# Mutating a nanobody against an archaeal pyridoxamine 5'-phosphate oxidase family protein

Target, a pyridoxamine 5'-phosphate oxidase family protein from Archaea (possibly one domain of it): MVSVPAEIIELMNAKETTKILVTASSDGQPHAIVCGSIFATPDGKAGVAEILMKRAAKNLKDTGKAALSIAAGPKAYELILSNPSRADSGPMFDGMKAKLAEMNLPCFAVWSFDVVEVWNESAGPDAGKKIC

Starting nanobody (VHH): EVQLVESGGGLVQPGGSLRLSCAASGYSIIGFIMGWYRQAPGKGREFVAAINNEGDTAYADSVKGRFTISRDNSKNTVYLQMNSLRAEDTAVYYCAAIHDNTLDPPYWGQGTQVTVSS

This is the structural model for those sequences.
């Protein structure tokens, strides 16, 4: 588990940042979804609400393979995720459920992850470099 | 400005069926989570069903197996097929659009009345 730089956390919280969760099936087929509920913390945790992610949730159960891609203008990052865990109770779930309730969306669970790598995908000379 | 117009409500007997439509104008529903909500007299608005661009769906437990949400992006329309209707399904049904990336507060339609009565 690695620290996530504060500027990347800030970028994820910006409204216009595109946030994509990528998972893989047992046969290696990638599946990508836009998910505005995704978050990460400086201590190397990430999470996403389970509302509309049936195929993604199946992939997480079957393979545990996941990545988060975020992009805003010239800035882009990839977070490699591991150790998916599903929770339908507790503080992280309660917080996410309350946030989604403001939008009249259900929250059936929260999937949490360890962030294990962070990659720079921003345009420029540092493109493709591992940050941590 | 997203404008959502529901149609297809009406009076129906228990066990009957209705199909609600929600036509969007002024904006494409691509990039939105589309949903149906309902509000019975004296109650709060409750979640019924939602569908994203990928076709994943979610349903309230009270309607699973009886209601089906679908979307037709080419017609900029979302549907709710309601089968095996019961008296407790009586409510005003609202279409909602939520941007899937930002999760801003929903755009709401004006609602269509569904009344299940013998």
């Amino acid at each position: 588990m690695v620290s996530v730089p504060a500027e990347i956390i800030e970028l994820m919280n910006a409204k216009e940042t595109t946030k994509i969760l990528v998972t893989a099936s047992s046969d290696g087929q990638p599946h990508a979804i836009v998910c505005g509920s995704i978050f990460a913390t400086p201590d190397g945790k990430a999470g996403v609400a389970e509302i509309l992610m049936k195929r993604a949730a199946k992939n997480l159960k079957d393979t545990g393979k996941a990545a988060l891609s975020i992009a805003a203008g010239p800035k882009a990052y990839e977070l490699i995720l591991s150790n998916p865990s599903r929770a339908d109770s507790g503080p992280m779930f309660d917080g996410m459920k309350a946030k989604l309730a403001e939008m009249n969306l259900p929250c059936f669970a929260v999937w949490s992850f360890d962030v294990v790598e962070v990659w720079n995908e921003s345009a420029g000379p540092d493109a493709g470099k591992k940050i941590c | 400005e997203v404008q959502l117009v529901e149609s297809g409500g009406g009076l129906v007997q228990p066990g009957g069926s209705l199909r609600l439509s929600c036509a969007a104008s002024g904006y494409s529903i691509i990039g939105f989570i589309m949903g149906w909500y309902r509000q019975a007299p004296g109650k709060g608005r409750e979640f019924v069903a939602a569908i994203n661009n990928e076709g994943d769906t979610a349903y309230a437990d009270s309607v699973k197996g009886r209601f089906t949400i679908s979307r037709d992006n080419s017609k900029n329309t979302v549907y709710l097929q309601m089968n095996s209707l019961r008296a407790e399904d009586t409510a005003v049904y609202y279409c909602a659009a939520i941007h899937d990336n930002t999760l801003d507060p929903p755009y709401w339609g004006q609602g269509t009345q569904v009344t299940v009565s013998s």

The site has three parts. The nanobody's CDR3 lies against target K15, T17 to K19 and V34 to S37. CDR1 and CDR2 gather around target L52, next to the basic K54 and R55. Framework residues, with help from both CDR2 and CDR3, cover the target's stretch from M103 to F108.

All structures and binding effects here are computed, and none has been measured. Numbering runs sequentially along each chain rather than following an antibody scheme. Every mutation is in the nanobody, and each step is compared with the baseline, meaning the best design so far.

## 1. D56→R

With D56→R in CDR2, predicted affinity is lower. The aspartate rests against target L52, whereas the arginine variant cannot be placed on the target with confidence. A plausible reason is that it brings positive charge close to target K54 and R55. D56 stays.

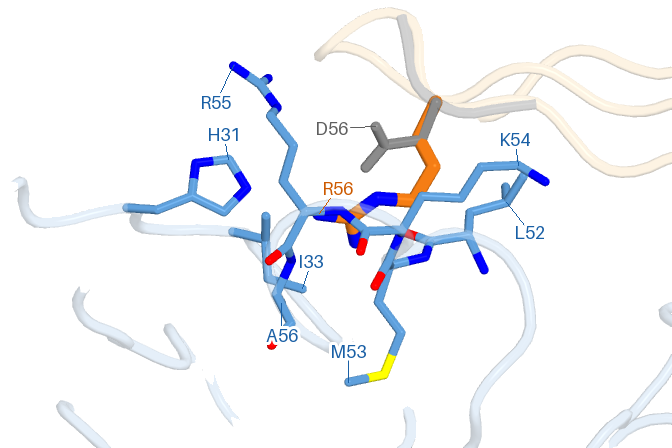
D56→R overlaid on the earlier pose near target L52, K54 and R55, with the old side chain gray, the new one orange and target residues blue. Throughout, dashed lines are the polar contacts of just the one model drawn; a bond that most other predictions lack is treated as absent in the text.

## 2. L103→Y

L103→Y in CDR3 is predicted to be deleterious. The leucine fits against target G36, S37 and M103, and with tyrosine no reliable binding mode emerges. A rigid ring may be too bulky for that space, so leucine is retained.

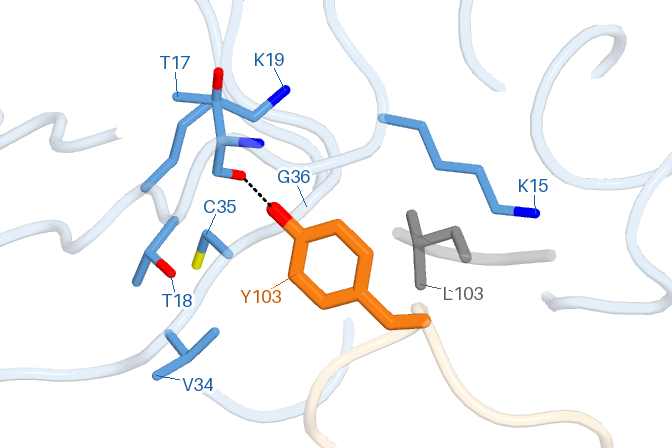
L103→Y, shown with target K15, K19, V34 and G36.

## 3. A58→L

A58→L in CDR2 is predicted to be neutral. Both side chains contact target F108, but with leucine the nanobody shifts. Its N101 gains contacts with target C35 and G36, while its N52 loses a hydrogen bond to target L52, and some packing on target L52 and V34 goes too. The exchange appears to even out, and the baseline is unchanged.

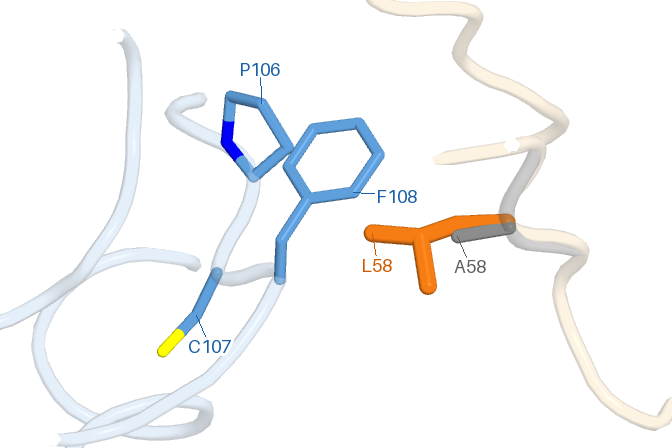
A58→L beside target P106 and F108, with the old nanobody overlaid on the new pose.

## 4. L103→I

Predicted affinity drops with L103→I. Leucine's fit against target G36, S37 and M103 gives way to an uncertain pose. Isoleucine is the same size but branches next to the backbone, which suggests that shape matters here as well as hydrophobicity. The mutation is discarded.

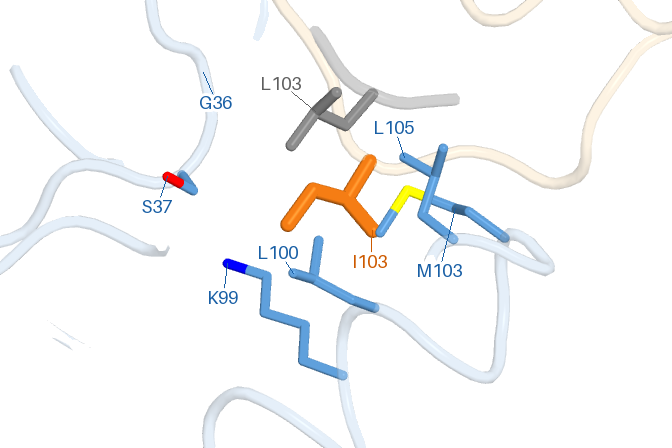
L103→I overlaid on the earlier pose, near target G36, S37 and M103.

## 5. D56→K, I98→N, L103→N

Together, D56→K, I98→N and L103→N are predicted to be severely damaging. The original residues touch target L52, L105 and the G36/M103 patch respectively, and the variant has no dependable pose. It adds a positive charge near target K54 and makes two hydrophobic CDR3 residues polar. Any of these could contribute, and none is kept.

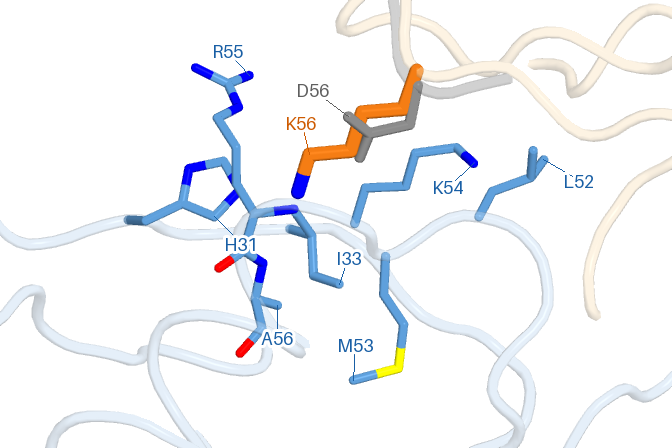
D56→K overlaid on the earlier pose, near target L52, K54 and R55.

## 6. L103→M

L103→M is predicted to be tolerated, with essentially no change in affinity. The new methionine preserves leucine's contacts with target G36, S37 and M103 and also reaches target K99 and L100. A flexible hydrophobic chain can probably adapt where tyrosine and isoleucine cannot. The added reach brings no predicted gain, so leucine remains.

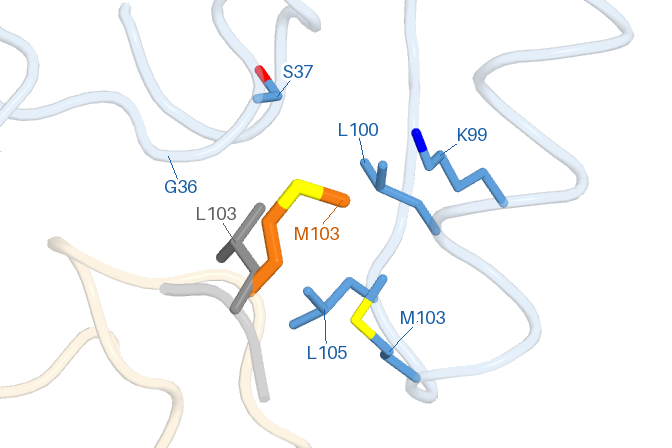
L103→M among target G36, S37, K99, L100 and M103.

## 7. I51→T

With I51→T in CDR2, predicted affinity is higher. Either residue only grazes target L52, so the contacts do not explain the gain. The smaller, polar threonine may influence how CDR2 sits. This variant becomes the baseline.

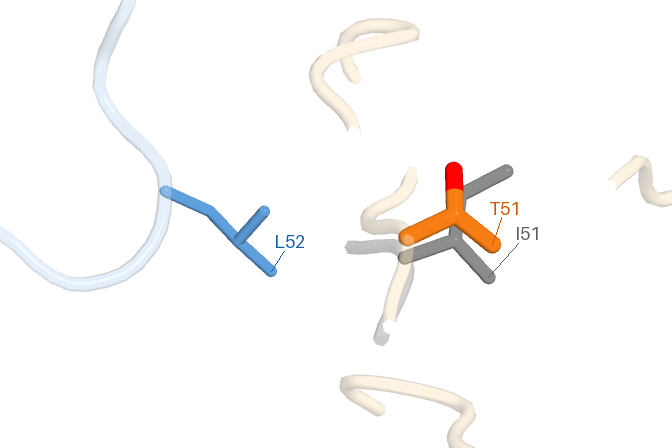
I51→T, shown with target L52.

## 8. A58→N, D100→L, P105→N

The combination of A58→N, D100→L and P105→N is predicted to be neutral. In the nanobody, N58 stays on target F108, adds packing on target L52 and hydrogen-bonds to the backbone of target I51. Framework F47 also reaches target F108.

The new L100 does what the aspartate did, lying against target V34 with a main-chain hydrogen bond to G36. The new N105 merely brushes target K15. The extra contacts yield no net predicted benefit, and the baseline stands.

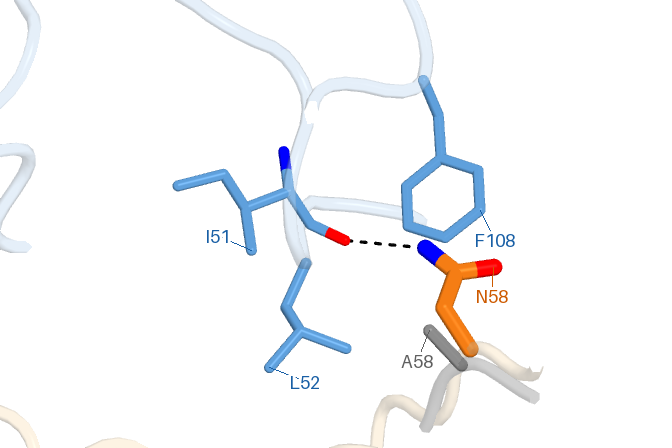
A58→N with target I51, L52 and F108.

## 9. T51→I, D100→A, D104→E

Predicted affinity is lower when T51→I, D100→A and D104→E are combined. Position 51 remains marginal to the interface. The alanine holds the main-chain bond to target G36 but comes off V34, and the glutamate preserves a salt bridge to target K15.

Nanobody N101 loses a hydrogen bond to target K19 and its packing on V34, while nanobody L103 leaves target L105. CDR3 seems less well seated, though no single mutation can be blamed from this step. All three are set aside.

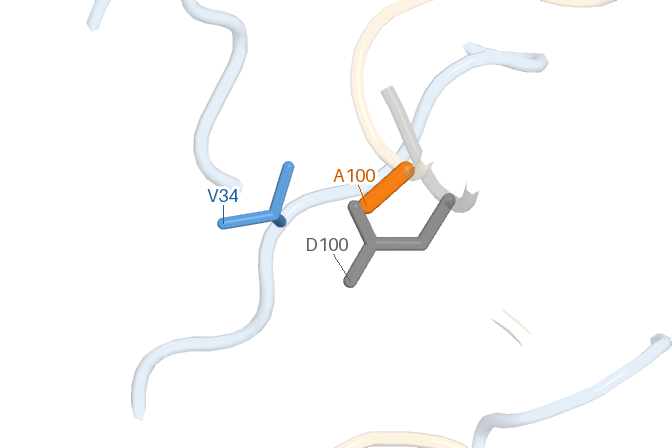
D100→A beside target V34.

## 10. D56→M

D56→M is predicted to be damaging. In the current baseline, the aspartate contacts target L52, M53 and K54 and hydrogen-bonds to the K54 backbone. Methionine keeps the packing but loses that bond. The pose moves, costing CDR3 its hydrogen bonds to target T17 and G36.

Since an uncharged replacement also fares poorly, repulsion is unlikely to be the whole story at this position. The short carboxylate itself appears useful, and it stays.

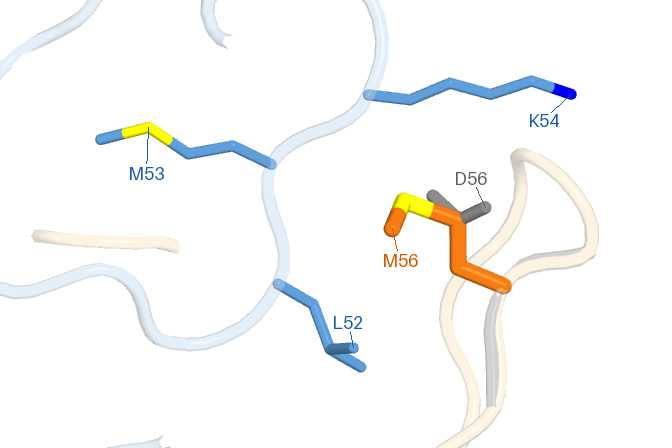
D56→M near target L52, M53 and K54, with the old nanobody overlaid on the new pose.

## 11. D100→A, T102→N, P105→D

Three CDR3 mutations, D100→A, T102→N and P105→D, are jointly predicted to be advantageous. This time A100 keeps both the contact with target V34 and the main-chain bond to G36. Where threonine only skimmed target K15, N102 hydrogen-bonds to its backbone. D105 lies at the fringe of the same lysine.

Elsewhere, nanobody E54 gains a salt bridge to target R55 and nanobody D104 settles against target M103, while framework W108 leaves target N104. The new polar contacts may account for the gain, but the credit cannot be divided. All three mutations enter the baseline.

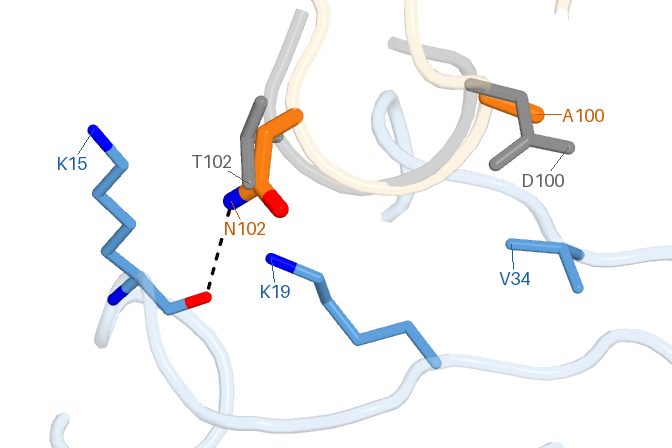
D100→A and T102→N with target K15, K19 and V34.

## 12. T57→W, N101→T, L103→S

With T57→W, N101→T and L103→S, predicted affinity is far lower. The tryptophan in CDR2 makes only glancing contact with target L52 and K54. The asparagine had hydrogen-bonded to the backbone of target T17 and K19 and rested on T18 and V34, whereas threonine holds no lasting contact.

The serine gives up leucine's patch at target G36, S37 and L105 and touches K15 instead. Nanobody N102 also loses its bond to that lysine. Weakened CDR3 anchoring is the likely cause, and the set is dropped.

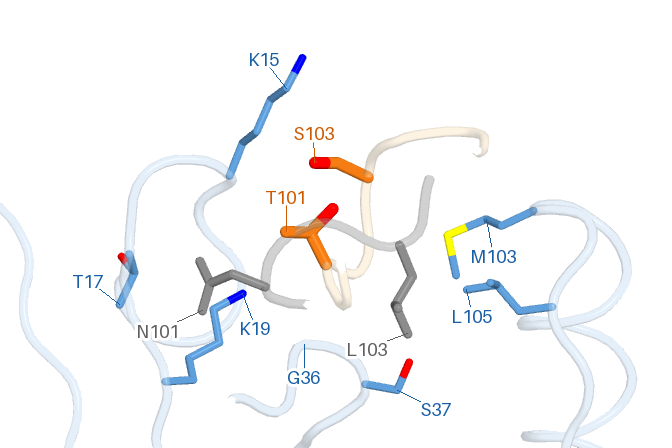
N101→T and L103→S with target K15, T17, K19, G36 and L105.

## 13. D104→E

On its own, D104→E is predicted to be deleterious. The aspartate now lies against target M103. Glutamate keeps that contact and adds a salt bridge to target K15, while the backbone of nanobody T57 gains a bond to target K54. The contacts therefore do not explain the loss, although an exposed salt bridge often adds little in water. D104 is kept.

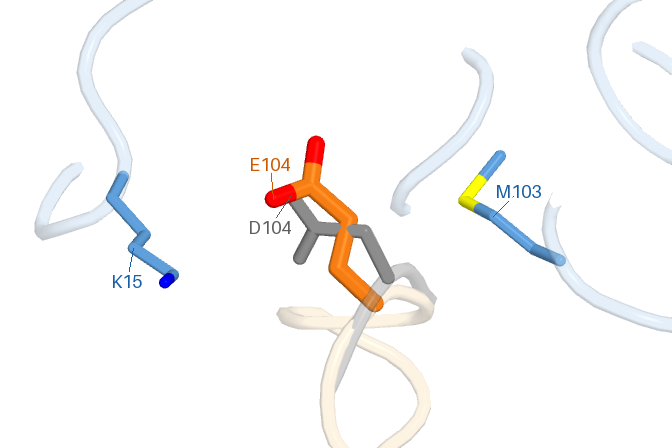
D104→E with target K15 and M103.

## 14. P106→R

P106→R in CDR3 is predicted to be beneficial. The proline has no persistent target contact in this baseline, whereas arginine hydrogen-bonds to the backbone of target M103. That residue lies at the end of a helix, where free carbonyls often welcome a positively charged donor.

The backbone of framework R45 also gains a bond to target N104, and nanobody L103 regains contact with target M103. R106 joins the baseline.

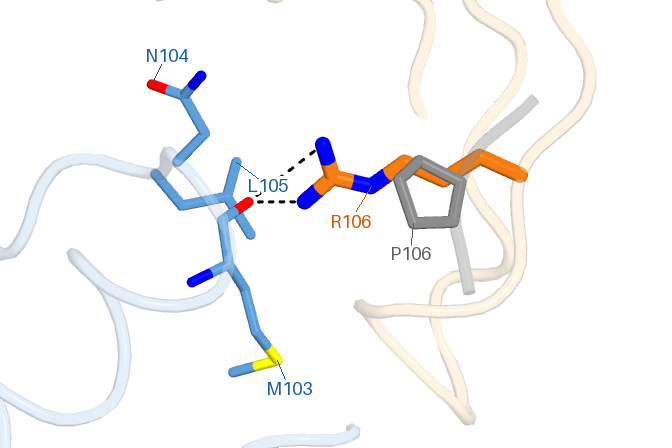
P106→R next to target M103, N104 and L105.

## 15. A50→L, N101→Y, R106→K

A50→L, N101→Y and R106→K together are predicted to be strongly deleterious. The leucine in CDR2 adds packing on target L52 and P106, and the lysine retains arginine's bond to target M103. The tyrosine, however, loses the asparagine's bonds to target T17 and K19 and scarcely meets V34.

Hydrogen bonds to target L52, G36 and K15 also disappear. Position 101 is the natural suspect, but it is not isolated here. The baseline holds.

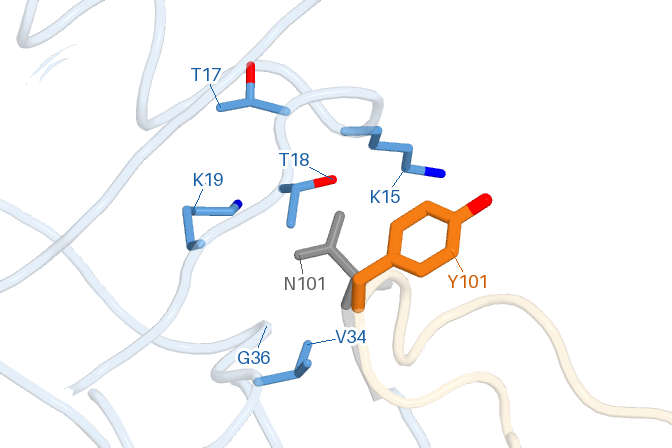
N101→Y with target T17, T18, K19 and V34.

## 16. T51→I

The reversion T51→I lowers predicted affinity. Both residues again make only faint contact with target L52. This agrees with step 7: threonine is favored in two different backgrounds, for a reason the contacts do not reveal. T51 stays.

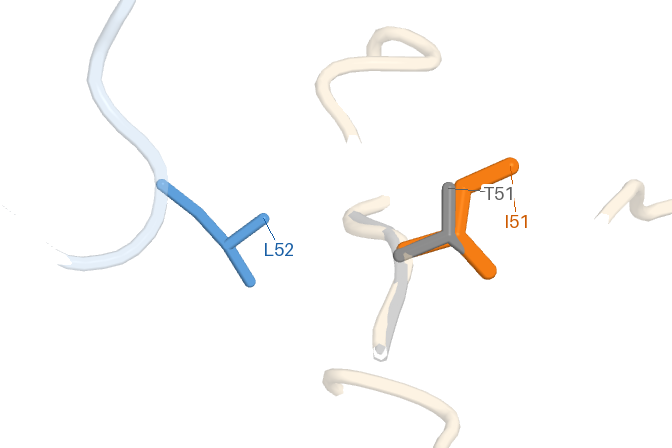
T51→I, shown with target L52.

## 17. I98→V

I98→V in CDR3 is predicted to be highly damaging. Valine actually sits more firmly on target L105, which isoleucine only brushes in this baseline. The losses are elsewhere: nanobody I33 leaves target L52, E54 loses a hydrogen bond to target H31, and D104 comes off target M103.

One missing methyl group thus has distant effects, suggesting that isoleucine helps support the binding loops. It is retained.

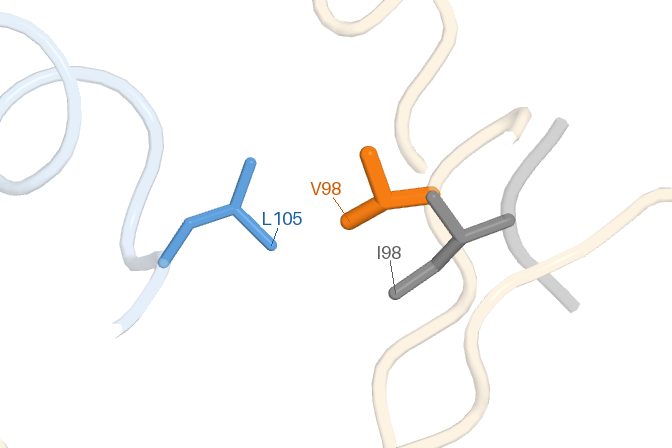
I98→V beside target L105.

## 18. N101→L

Predicted affinity falls sharply with N101→L. Leucine is close to asparagine in size and still rests on target V34, but its side chain cannot hydrogen-bond, and the links to target T17 and K19 vanish. The neighboring A100 and N102 lose their bonds to target G36 and K15 as well.

With the threonine and tyrosine variants showing similar losses, this single mutation points to the amide as an anchor for CDR3. N101 stays.

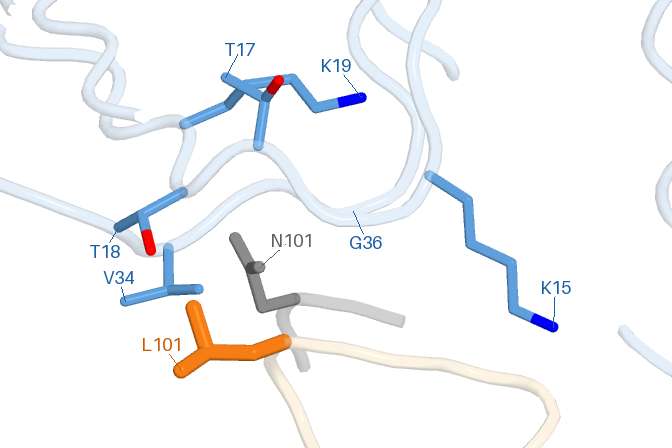
N101→L with target K15, T17, K19, V34 and G36.

## The resulting design

The best design is the one from step 14, carrying I51→T, D100→A, T102→N, P105→D and P106→R. Its predicted affinity is far higher than that of the starting nanobody, and its interface is modelled with confidence.

Final sequence: EVQLVESGGGLVQPGGSLRLSCAASGYSIIGFIMGWYRQAPGKGREFVAATNNEGDTAYADSVKGRFTISRDNSKNTVYLQMNSLRAEDTAVYYCAAIHANNLDDRYWGQGTQVTVSS

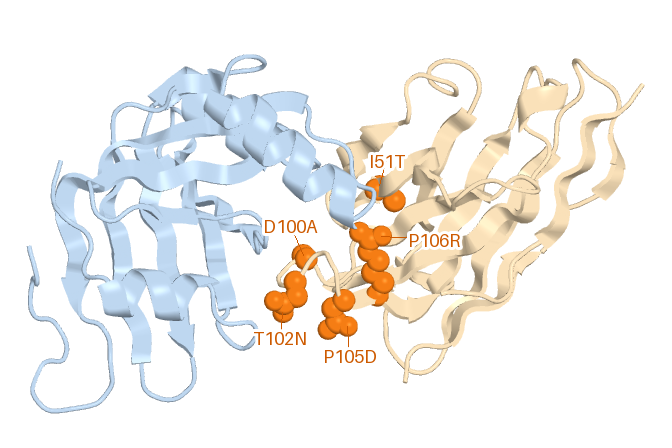
The whole final complex, with the target pale blue, the nanobody pale orange and the side chains that differ from the start as orange spheres.

## What this target wants

The predictions favor polar groups that reach the target's exposed backbone. Nanobody N101, bonding to target T17 and K19, is the clearest case. D56 bonds to target K54 and R106 to target M103, while N102, which arrived with two other mutations, bonds to target K15. Position 100 binds target G36 through its main chain, so alanine can serve.

Hydrophobic positions call for particular shapes: isoleucine at nanobody 98, and leucine or methionine at 103. Nanobody I33 and N52 cover target L52, and framework Y37, R45 and F47 hold target N104 and P106, though none of these was varied. Position 58, facing target F108, is more forgiving. Threonine is preferred at 51 despite minimal contact.

The predictions argue against replacing N101, shortening I98, or putting tyrosine or isoleucine at 103. They also favor keeping CDR2 acidic beside target K54 and R55, with no basic or hydrophobic substitute for D56. Extra contacts alone are a poor guide, since methionine at 103 and glutamate at 104 both add some without raising predicted affinity.